User: This 64-residue minibinder is designed against a UTRA domain-containing protein from Streptomycetaceae.

Target: MRTLTEPAAPWPHGTGERHLSRTEAPSAVADMLGLRIGARVHCERVELLDPDGRTSHLLVRYTSRLRPVPGAHALSDLSGRAAVAGEAGMLGVATGPMLLVVPVVRYSRDGRPAAVDELLLPADRWRVRLT

Starting binder: MKKYKLSENAVLLENEETGIFQLVSKDGKIKFKITKQSYDENDSIIFELEDSKGKKVKLIFEKI

Structure prediction before any mutation:
Amino acid sequence: MRTLTEPAAPWPHGTGERHLSRTEAPSAVADMLGLRIGARVHCERVELLDPDGRTSHLLVRYTSRLRPVPGAHALSDLSGRAAVAGEAGMLGVATGPMLLVVPVVRYSRDGRPAAVDELLLPADRWRVRLT
Amino acid sequence: MKKYKLSENAVLLENEETGIFQLVSKDGKIKFKITKQSYDENDSIIFELEDSKGKKVKLIFEKI
């Protein structure tokens, strides 16, 4: 039985700058999308804002297939890494903080991966809890 | 390194020095279907998850 929910409520506050590009998929993203190393993908980077209008965290969407029929979403392996300069600038931090990387794979209805959404959470402003 | 068991096949690892969390699954990269992603009144990001055996897990990212 397949889970058929469209799971993601949109972020409830505003969005800031959006940056669209084509880029070589990071190796973990290429793997999650079933692409070869070095494959190029569409990349959208979005500032997600807190109620004060400051950047809360970043959403980066890597898309390998345009306009897929929406299907399931899955949480993939969480990881950590240092922010690169552009990310630090968008997050409003003076130095590159460690980021918690939260990858969500978006599948099309045919079961193939179509996009990866990475939430980039500054590790000094976010913690993980389980219940 | 601190460990939190999420399910039979997955653990969450916390590096207490850096604050970084890693999700480690036993045999693969994607272990949890997302049944719901929502937010609470403090803008926590809440993932309601289901593992391959149908066990429900809730993972919450909270602002400090």

How does it sit?

Reply: Binder strand 6 pairs backbone to backbone with the target's last strand, while strand 4 runs along target His73 and Leu75. Binder Ile45, Phe47 and Phe61 cover a hydrophobic face that includes target Val102, Val104, Leu119, Leu121 and Trp126. Binder Tyr39 and Asp43 meet the target loop around Trp11.

All structures and outcomes here come from computation, not experiment. Mutations are always in the binder, and each variant builds on the parent, which is replaced only when a variant is predicted to bind better.

User: I only have budget for variants that improve binding. Does Gln37 to Glu with Ser38 to Tyr qualify?

Reply: It doesn't; predicted binding is flat. Glu37 gains a salt bridge to target Arg106 but loses backbone hydrogen bonds to target Pro7 and Ala9, possibly an even trade. Position 38 makes no lasting contact either way.

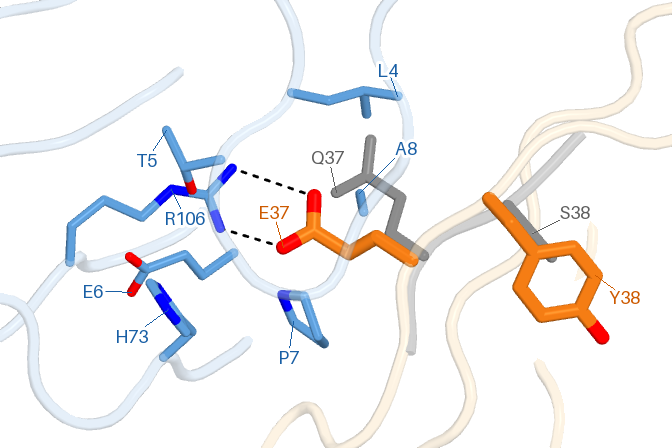
Gln37 to Glu and Ser38 to Tyr near target Ala8 and Arg106, with old side chains gray, new ones orange and target residues blue. These views use one predicted model apiece and draw its polar contacts as dashes; the text goes by what most predictions agree on, which may be fewer bonds.

User: Will the target be bound less tightly after Tyr39 to Phe and Ile64 to Gln?

Reply: No, about equally tightly in the prediction. Phe39 loses the hydrogen bond to target Ala9 but still lies against that loop, so the ring may matter more than the hydroxyl. Gln64 keeps isoleucine's contacts with target Arg125 through Arg127.

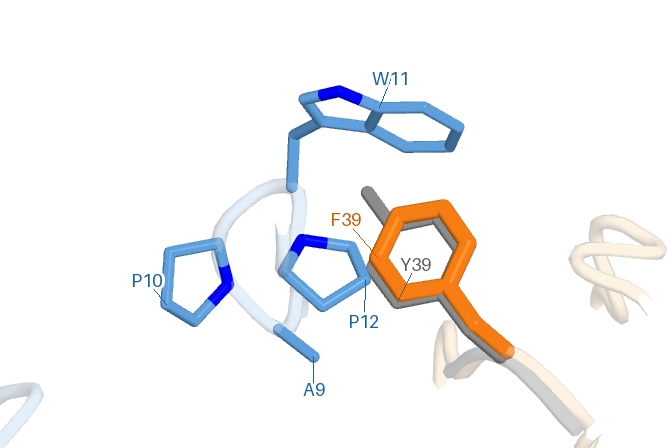
Tyr39 to Phe beside target Ala9 through Pro12.

User: With Leu6 to Ile, Ile20 to Lys and Gln37 to Glu, would binding suffer?

Reply: No, predicted binding would improve. Glu37 again pairs with target Arg106. Ile6 eases away from target Leu130, Lys20 leaves target Gly80 and Met98, and binder Phe21 gains a backbone hydrogen bond to target Leu78. Since Glu37 brings no gain alongside Tyr38, its salt bridge may not be the whole explanation. This variant becomes the parent.

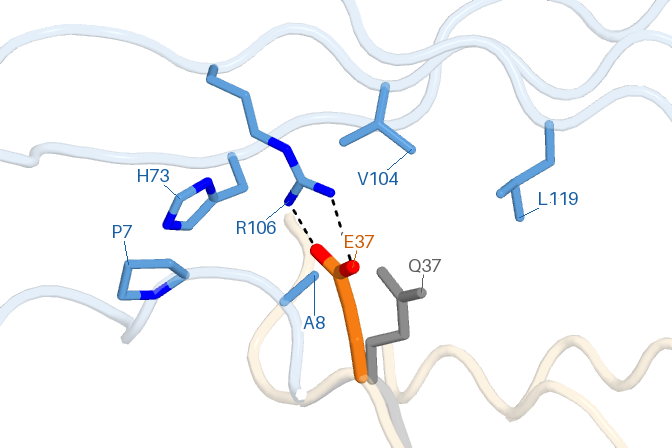
Gln37 to Glu near target Ala8 and Arg106.

User: Would Tyr4 to Trp with Phe61 to Thr bind better or worse than the parent?

Reply: Far worse, with no reliable placement predicted. Binder Tyr4 has no stable contact in the parent, whereas Phe61 rests on target Val102, Leu121, Trp126 and Val128. Threonine may be too short to span that patch.

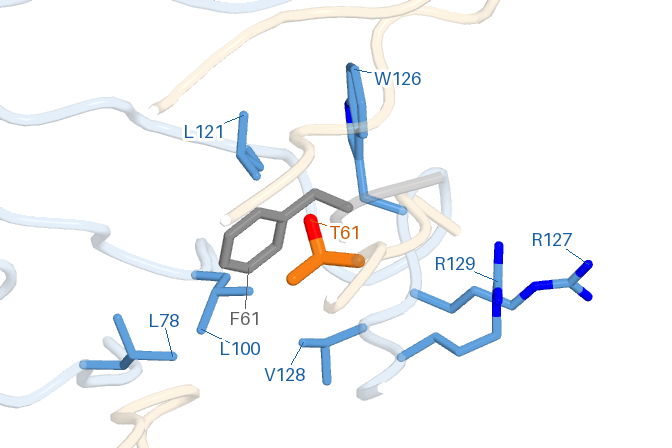
Phe61 to Thr, overlaid on the parent's pose, near target Leu121, Trp126 and Val128.

User: Hypothetically, would Lys58 to Gly and Ile60 to Leu make this binder worse or better?

Reply: Much worse, as modelled. The backbone bonds to target Thr131 and Arg129 survive, and although binder Phe47 loses target Leu119, the contacts hardly explain so large a drop. Both replacements favor strands less than the originals, which could loosen strand 6.

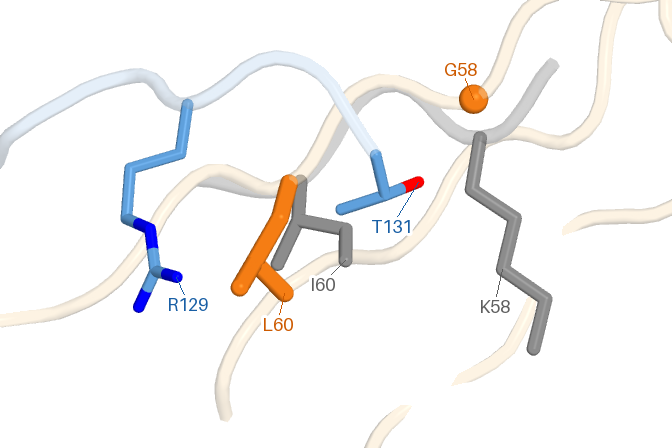
Lys58 to Gly and Ile60 to Leu opposite target Arg129 and Thr131.

User: Does Lys20 to Glu with Phe61 to Asp earn a place in my budget?

Reply: It doesn't; predicted binding falls sharply, and no convincing complex emerges. Lys20 only grazes target Leu78 and Ser79, so the likelier cause is a short, charged aspartate facing the hydrophobic patch that Phe61 covers.

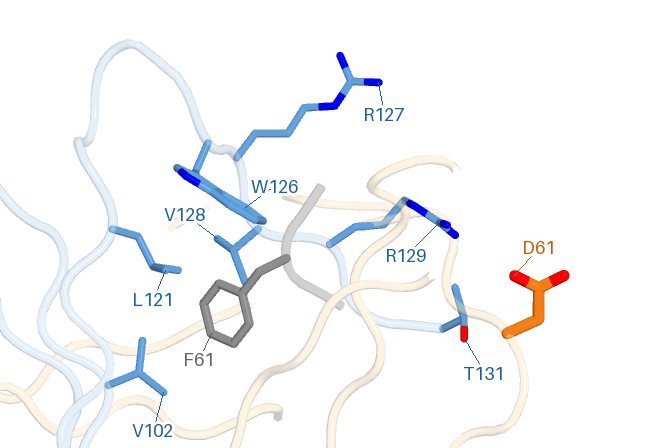
Phe61 to Asp, overlaid on the parent's pose, near target Val102, Leu121 and Trp126.

User: Will the target be held less tightly after Lys58 to Gly and Phe61 to Ser?

Reply: Yes, far less tightly by prediction, with the binder's position uncertain. Serine probably leaves target Leu121 and Trp126 poorly covered, while glycine may make the pairing strand too flexible. Either could be responsible.

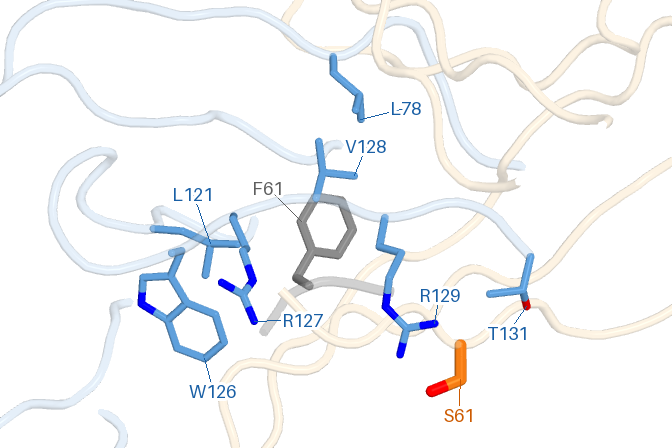
Phe61 to Ser, overlaid on the parent's pose, near target Leu121 and Trp126.

User: If Ser7 went to Ala, Phe47 to Met and Leu59 to Pro, would binding suffer?

Reply: Yes, predicted binding would suffer badly, leaving no dependable pose. In the parent, Ser7 is peripheral, Phe47 covers target Val102, Val104 and Leu119, and Leu59 meets target Leu75, Val128 and Leu130. Proline lacks a backbone NH and distorts strands, making it a strong suspect, though losing the ring may also hurt.

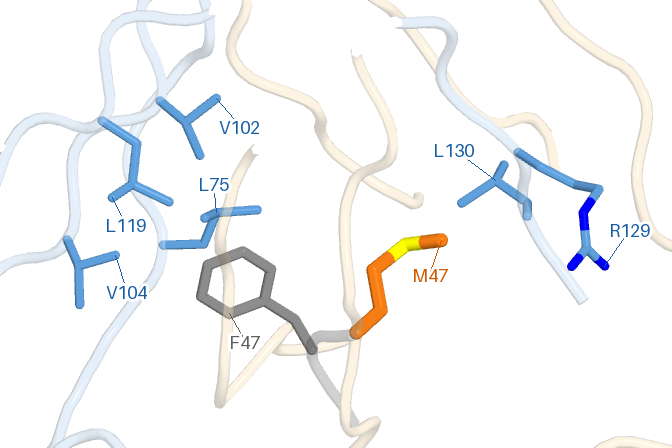
Phe47 to Met, overlaid on the parent's pose, near target Val102, Val104 and Leu119.

User: Would Glu37 to Asp with Ile45 to Gln bind better or worse than the parent?

Reply: Worse than the parent, in the model. Asp37 loses the salt bridge to target Arg106, presumably for lack of reach. Polar Gln45 keeps target Leu119 but gives up isoleucine's packing against target His57 and Trp126.

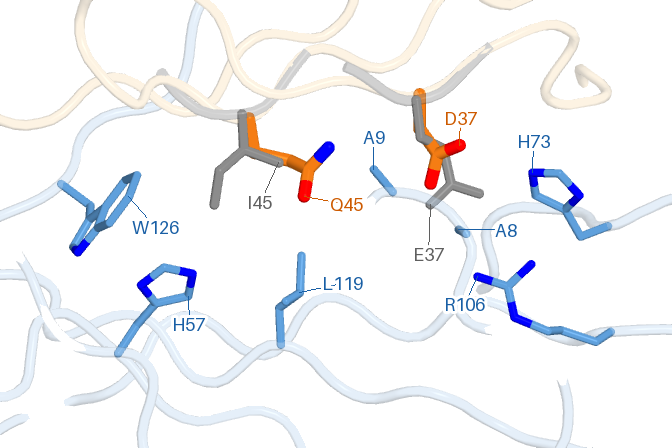
Glu37 to Asp and Ile45 to Gln near target His57, Arg106 and Trp126.

User: Suppose Lys20 goes to Asp and Ile64 to Leu. Worse or better?

Reply: Worse, as computed. Leu64 preserves the contacts with target Arg125 through Arg127, but Asp20 now skims target Gly80, Arg81 and Met98. The binder shifts and its Phe21 loses the backbone bond to target Leu78, which tentatively points to position 20.

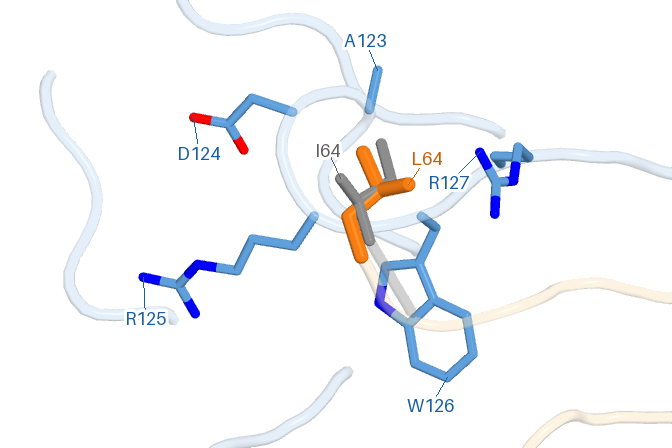
Ile64 to Leu beside target Arg125, Trp126 and Arg127.

User: Is a variant with Leu12 to Arg, Phe47 to Arg and Glu62 to Lys worth my budget?

Reply: It isn't; expected binding drops steeply, and the binder cannot be placed with confidence. Leu12 has no consistent contact to lose, but Arg47 would bring charge onto a hydrophobic face. Lys62 would replace glutamate's salt bridges to target Arg127 and Arg129 with likely repulsion.

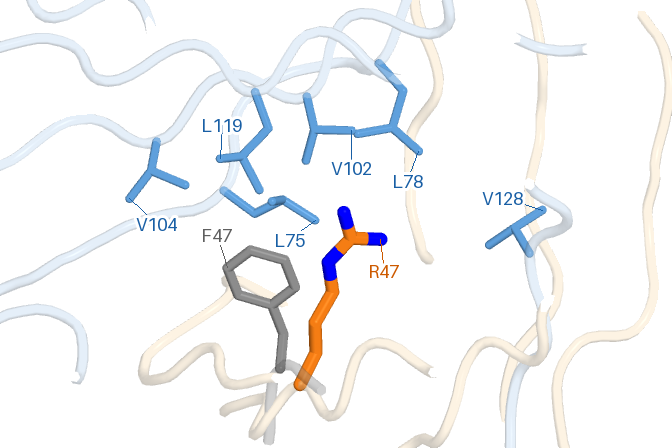
Phe47 to Arg, overlaid on the parent's pose, near target Val102, Val104 and Leu119.

User: Will binding be less tight after Glu37 to Pro, Tyr39 to His and Ile60 to Thr?

Reply: Yes, it is predicted to be much less tight. Pro37 cannot form the salt bridge to target Arg106. His39 covers less of the target loop, and its hydrogen bond goes to target Pro10 instead of Ala9. Thr60 retains the backbone pairing with target Arg129. The visible losses are at the loop, but no mutation is isolated.

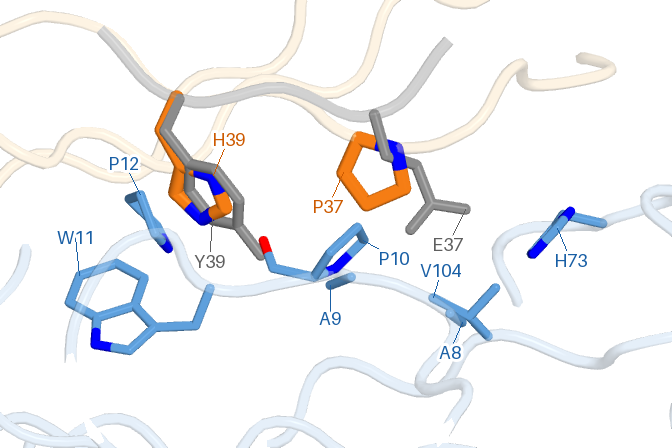
Glu37 to Pro and Tyr39 to His along target Ala8 through Pro12.

User: Would binding suffer from Ile6 to Val, Leu12 to Ile and Asp43 to Glu?

Reply: Yes, modelled binding would suffer. Asp43 nestles against target Trp11 and hydrogen-bonds to target His13, whereas the longer Glu43 leaves both for target Pro51. Val6 settles on target Leu130, and Ile12 stays off the interface. The lost loop contacts are a plausible cause.

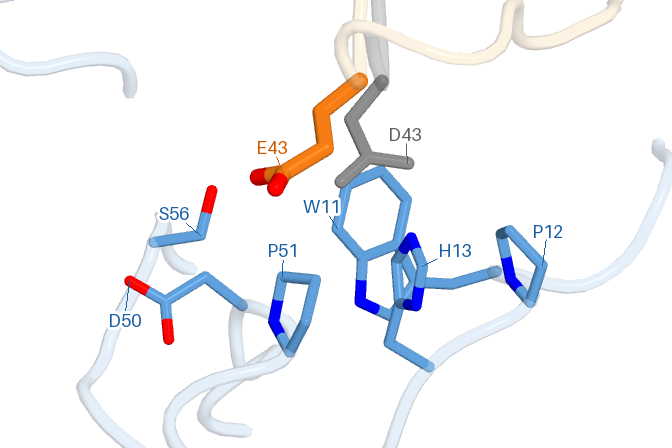
Asp43 to Glu near target Trp11, His13 and Pro51.

User: Would Leu23 to Met with Glu37 to Ser do better or worse than the parent?

Reply: Worse, according to the prediction. Met23 gives up target Leu130 and only brushes target Ser76 through Leu78. Ser37 trades the salt bridge for a hydrogen bond to target Ala9. Binder Ile45 and Phe47 also lose some hydrophobic packing, which may add to the cost.

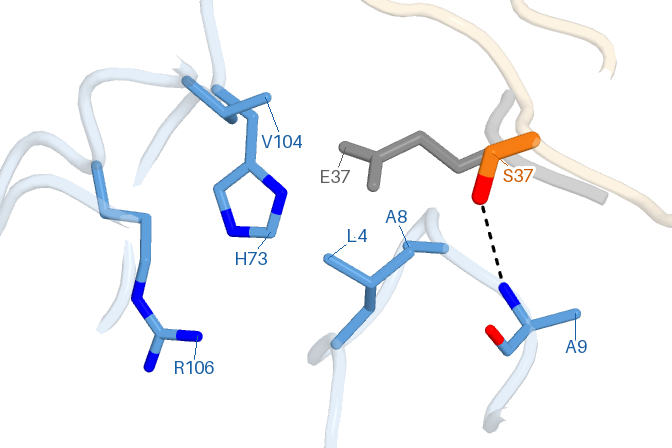
Glu37 to Ser near target Ala9 and Arg106.

User: Hypothetically, would Ile60 to Asp and Ile64 to Tyr make binding worse or better?

Reply: Far worse, with no trustworthy pose predicted. Ile60 pairs with target Arg129 through its backbone, and aspartate, a poor strand former, may undermine that pairing. Bulky Tyr64 could also fit poorly against target Arg125 through Arg127.

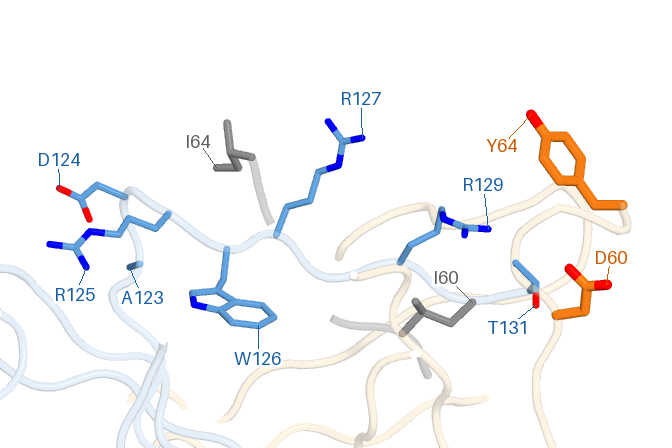
Ile60 to Asp and Ile64 to Tyr, overlaid on the parent's pose, near target Arg125, Trp126 and Arg129.

User: Does Ile30 to Ser with Lys33 to Phe qualify for my budget?

Reply: It qualifies; predicted binding goes up. Lys33 scarcely reaches target His73, while Phe33 lies on target Ala72 and Ala74, whose small nonpolar side chains leave room for a ring. Position 30 has no regular contact before or after, so Phe33 is the likelier contributor. Both mutations join the parent.

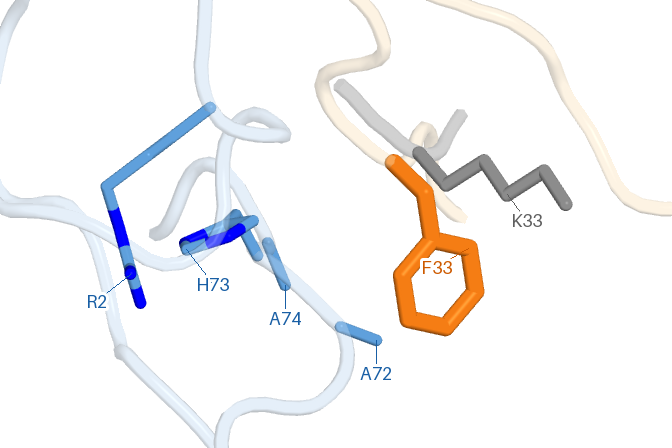
Lys33 to Phe beside target Ala72, His73 and Ala74.

User: Will the target be bound less tightly after Ser7 to Lys and Lys31 to His?

Reply: Yes, less tightly in the model. Lys7 reaches target Leu130, but binder Ile6 loses that same contact. His31 drops lysine's faint contacts with target Ala74 and Tyr107. These small changes don't clearly explain the decline.

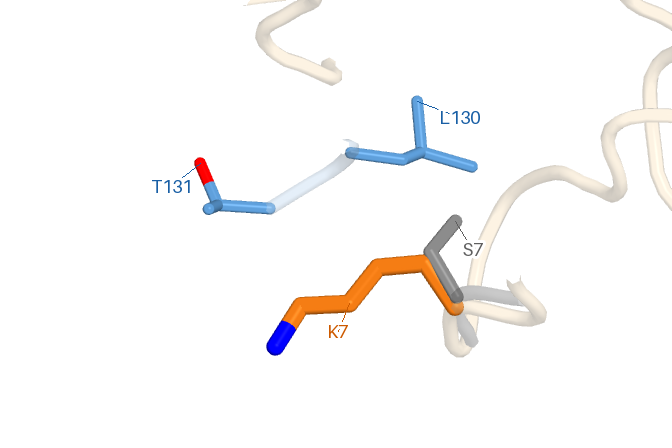
Ser7 to Lys near target Leu130 and Thr131.

User: If Ile34 went to Val and Asp43 to Glu, would binding suffer?

Reply: No, it is expected to hold steady. Val34, also beta-branched, keeps the backbone bond to target His73 and the packing against target Leu75 and Val104. Glu43 loses target Trp11 and the hydrogen bond but this time still touches target His13, so glutamate can be tolerated here. The parent stays.

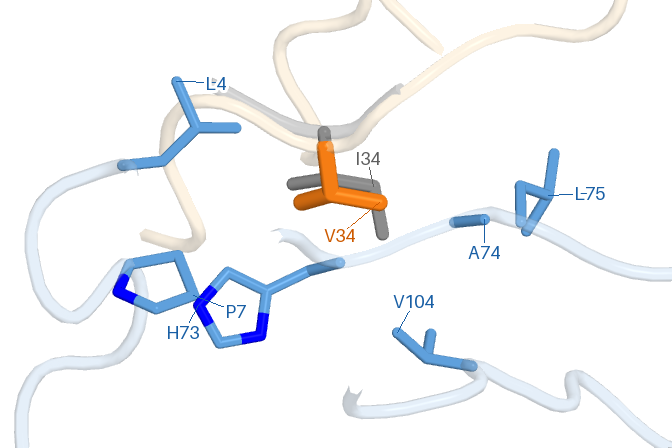
Ile34 to Val near target His73, Leu75 and Val104.

User: Would Lys20 to His with Phe61 to Gln bind better or worse than the parent?

Reply: Better than the parent, by prediction, so both are kept. Position 20 moves from target Asp77 to Ser79. Gln61 loses target Leu100 and Val128 but still meets target Val102, Leu121 and Trp126, perhaps because it reaches farther than threonine, aspartate or serine. Binder Leu12 and Leu59 pick up target Leu130 and Leu78 respectively, and binder Tyr39 adds a hydrogen bond to the backbone of target Trp11. Neither mutation can take sole credit.

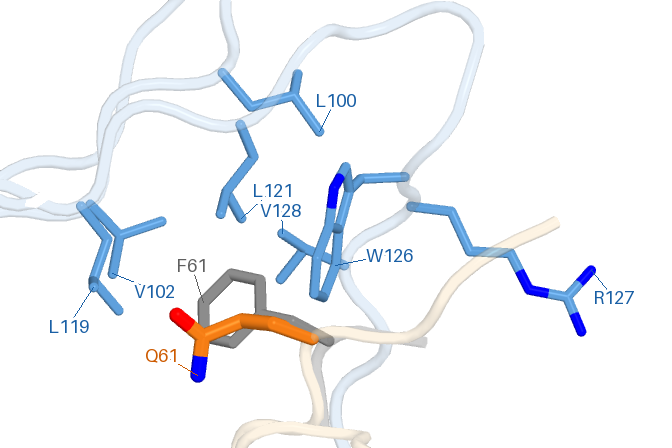
Phe61 to Gln near target Val102, Leu121 and Trp126.

User: Which design comes out best overall?

Reply: That last variant, which is predicted to bind far better than the start, with a confidently modelled interface. It carries Leu6 to Ile, Ile20 to His, Ile30 to Ser, Lys33 to Phe, Gln37 to Glu and Phe61 to Gln.

Final binder: MKKYKISENAVLLENEETGHFQLVSKDGKSKFFITKESYDENDSIIFELEDSKGKKVKLIQEKI

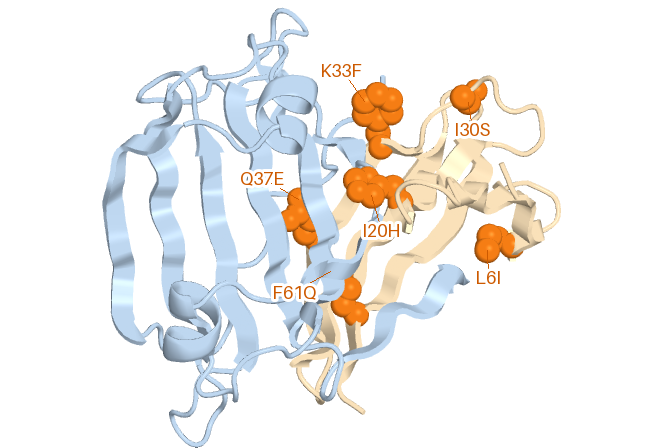
The final complex, with the target pale blue, the binder pale orange and side chains that differ from the start as orange spheres.

User: What does this target want from a binder?

Reply: The predictions favor an intact pairing strand, with binder Lys58, Leu59 and Ile60 retained and acidic Glu62 facing target Arg127 and Arg129. They favor hydrophobic side chains at binder positions 23, 34, 45 and 47, and a ring at 33 over target Ala72 and Ala74. Binder position 61 seems to need reach more than aromaticity. Near the target's N-terminal loop, they favor binder Glu37 reaching target Arg106, tyrosine or phenylalanine at 39, and a residue at 43 that stays against target His13.

Variants are predicted to fare worse with glycine, proline or aspartate in the pairing strand, short side chains at 37 or 61, or positive charge at 47 or 62. Because every variant combines mutations, each of these preferences remains an inference.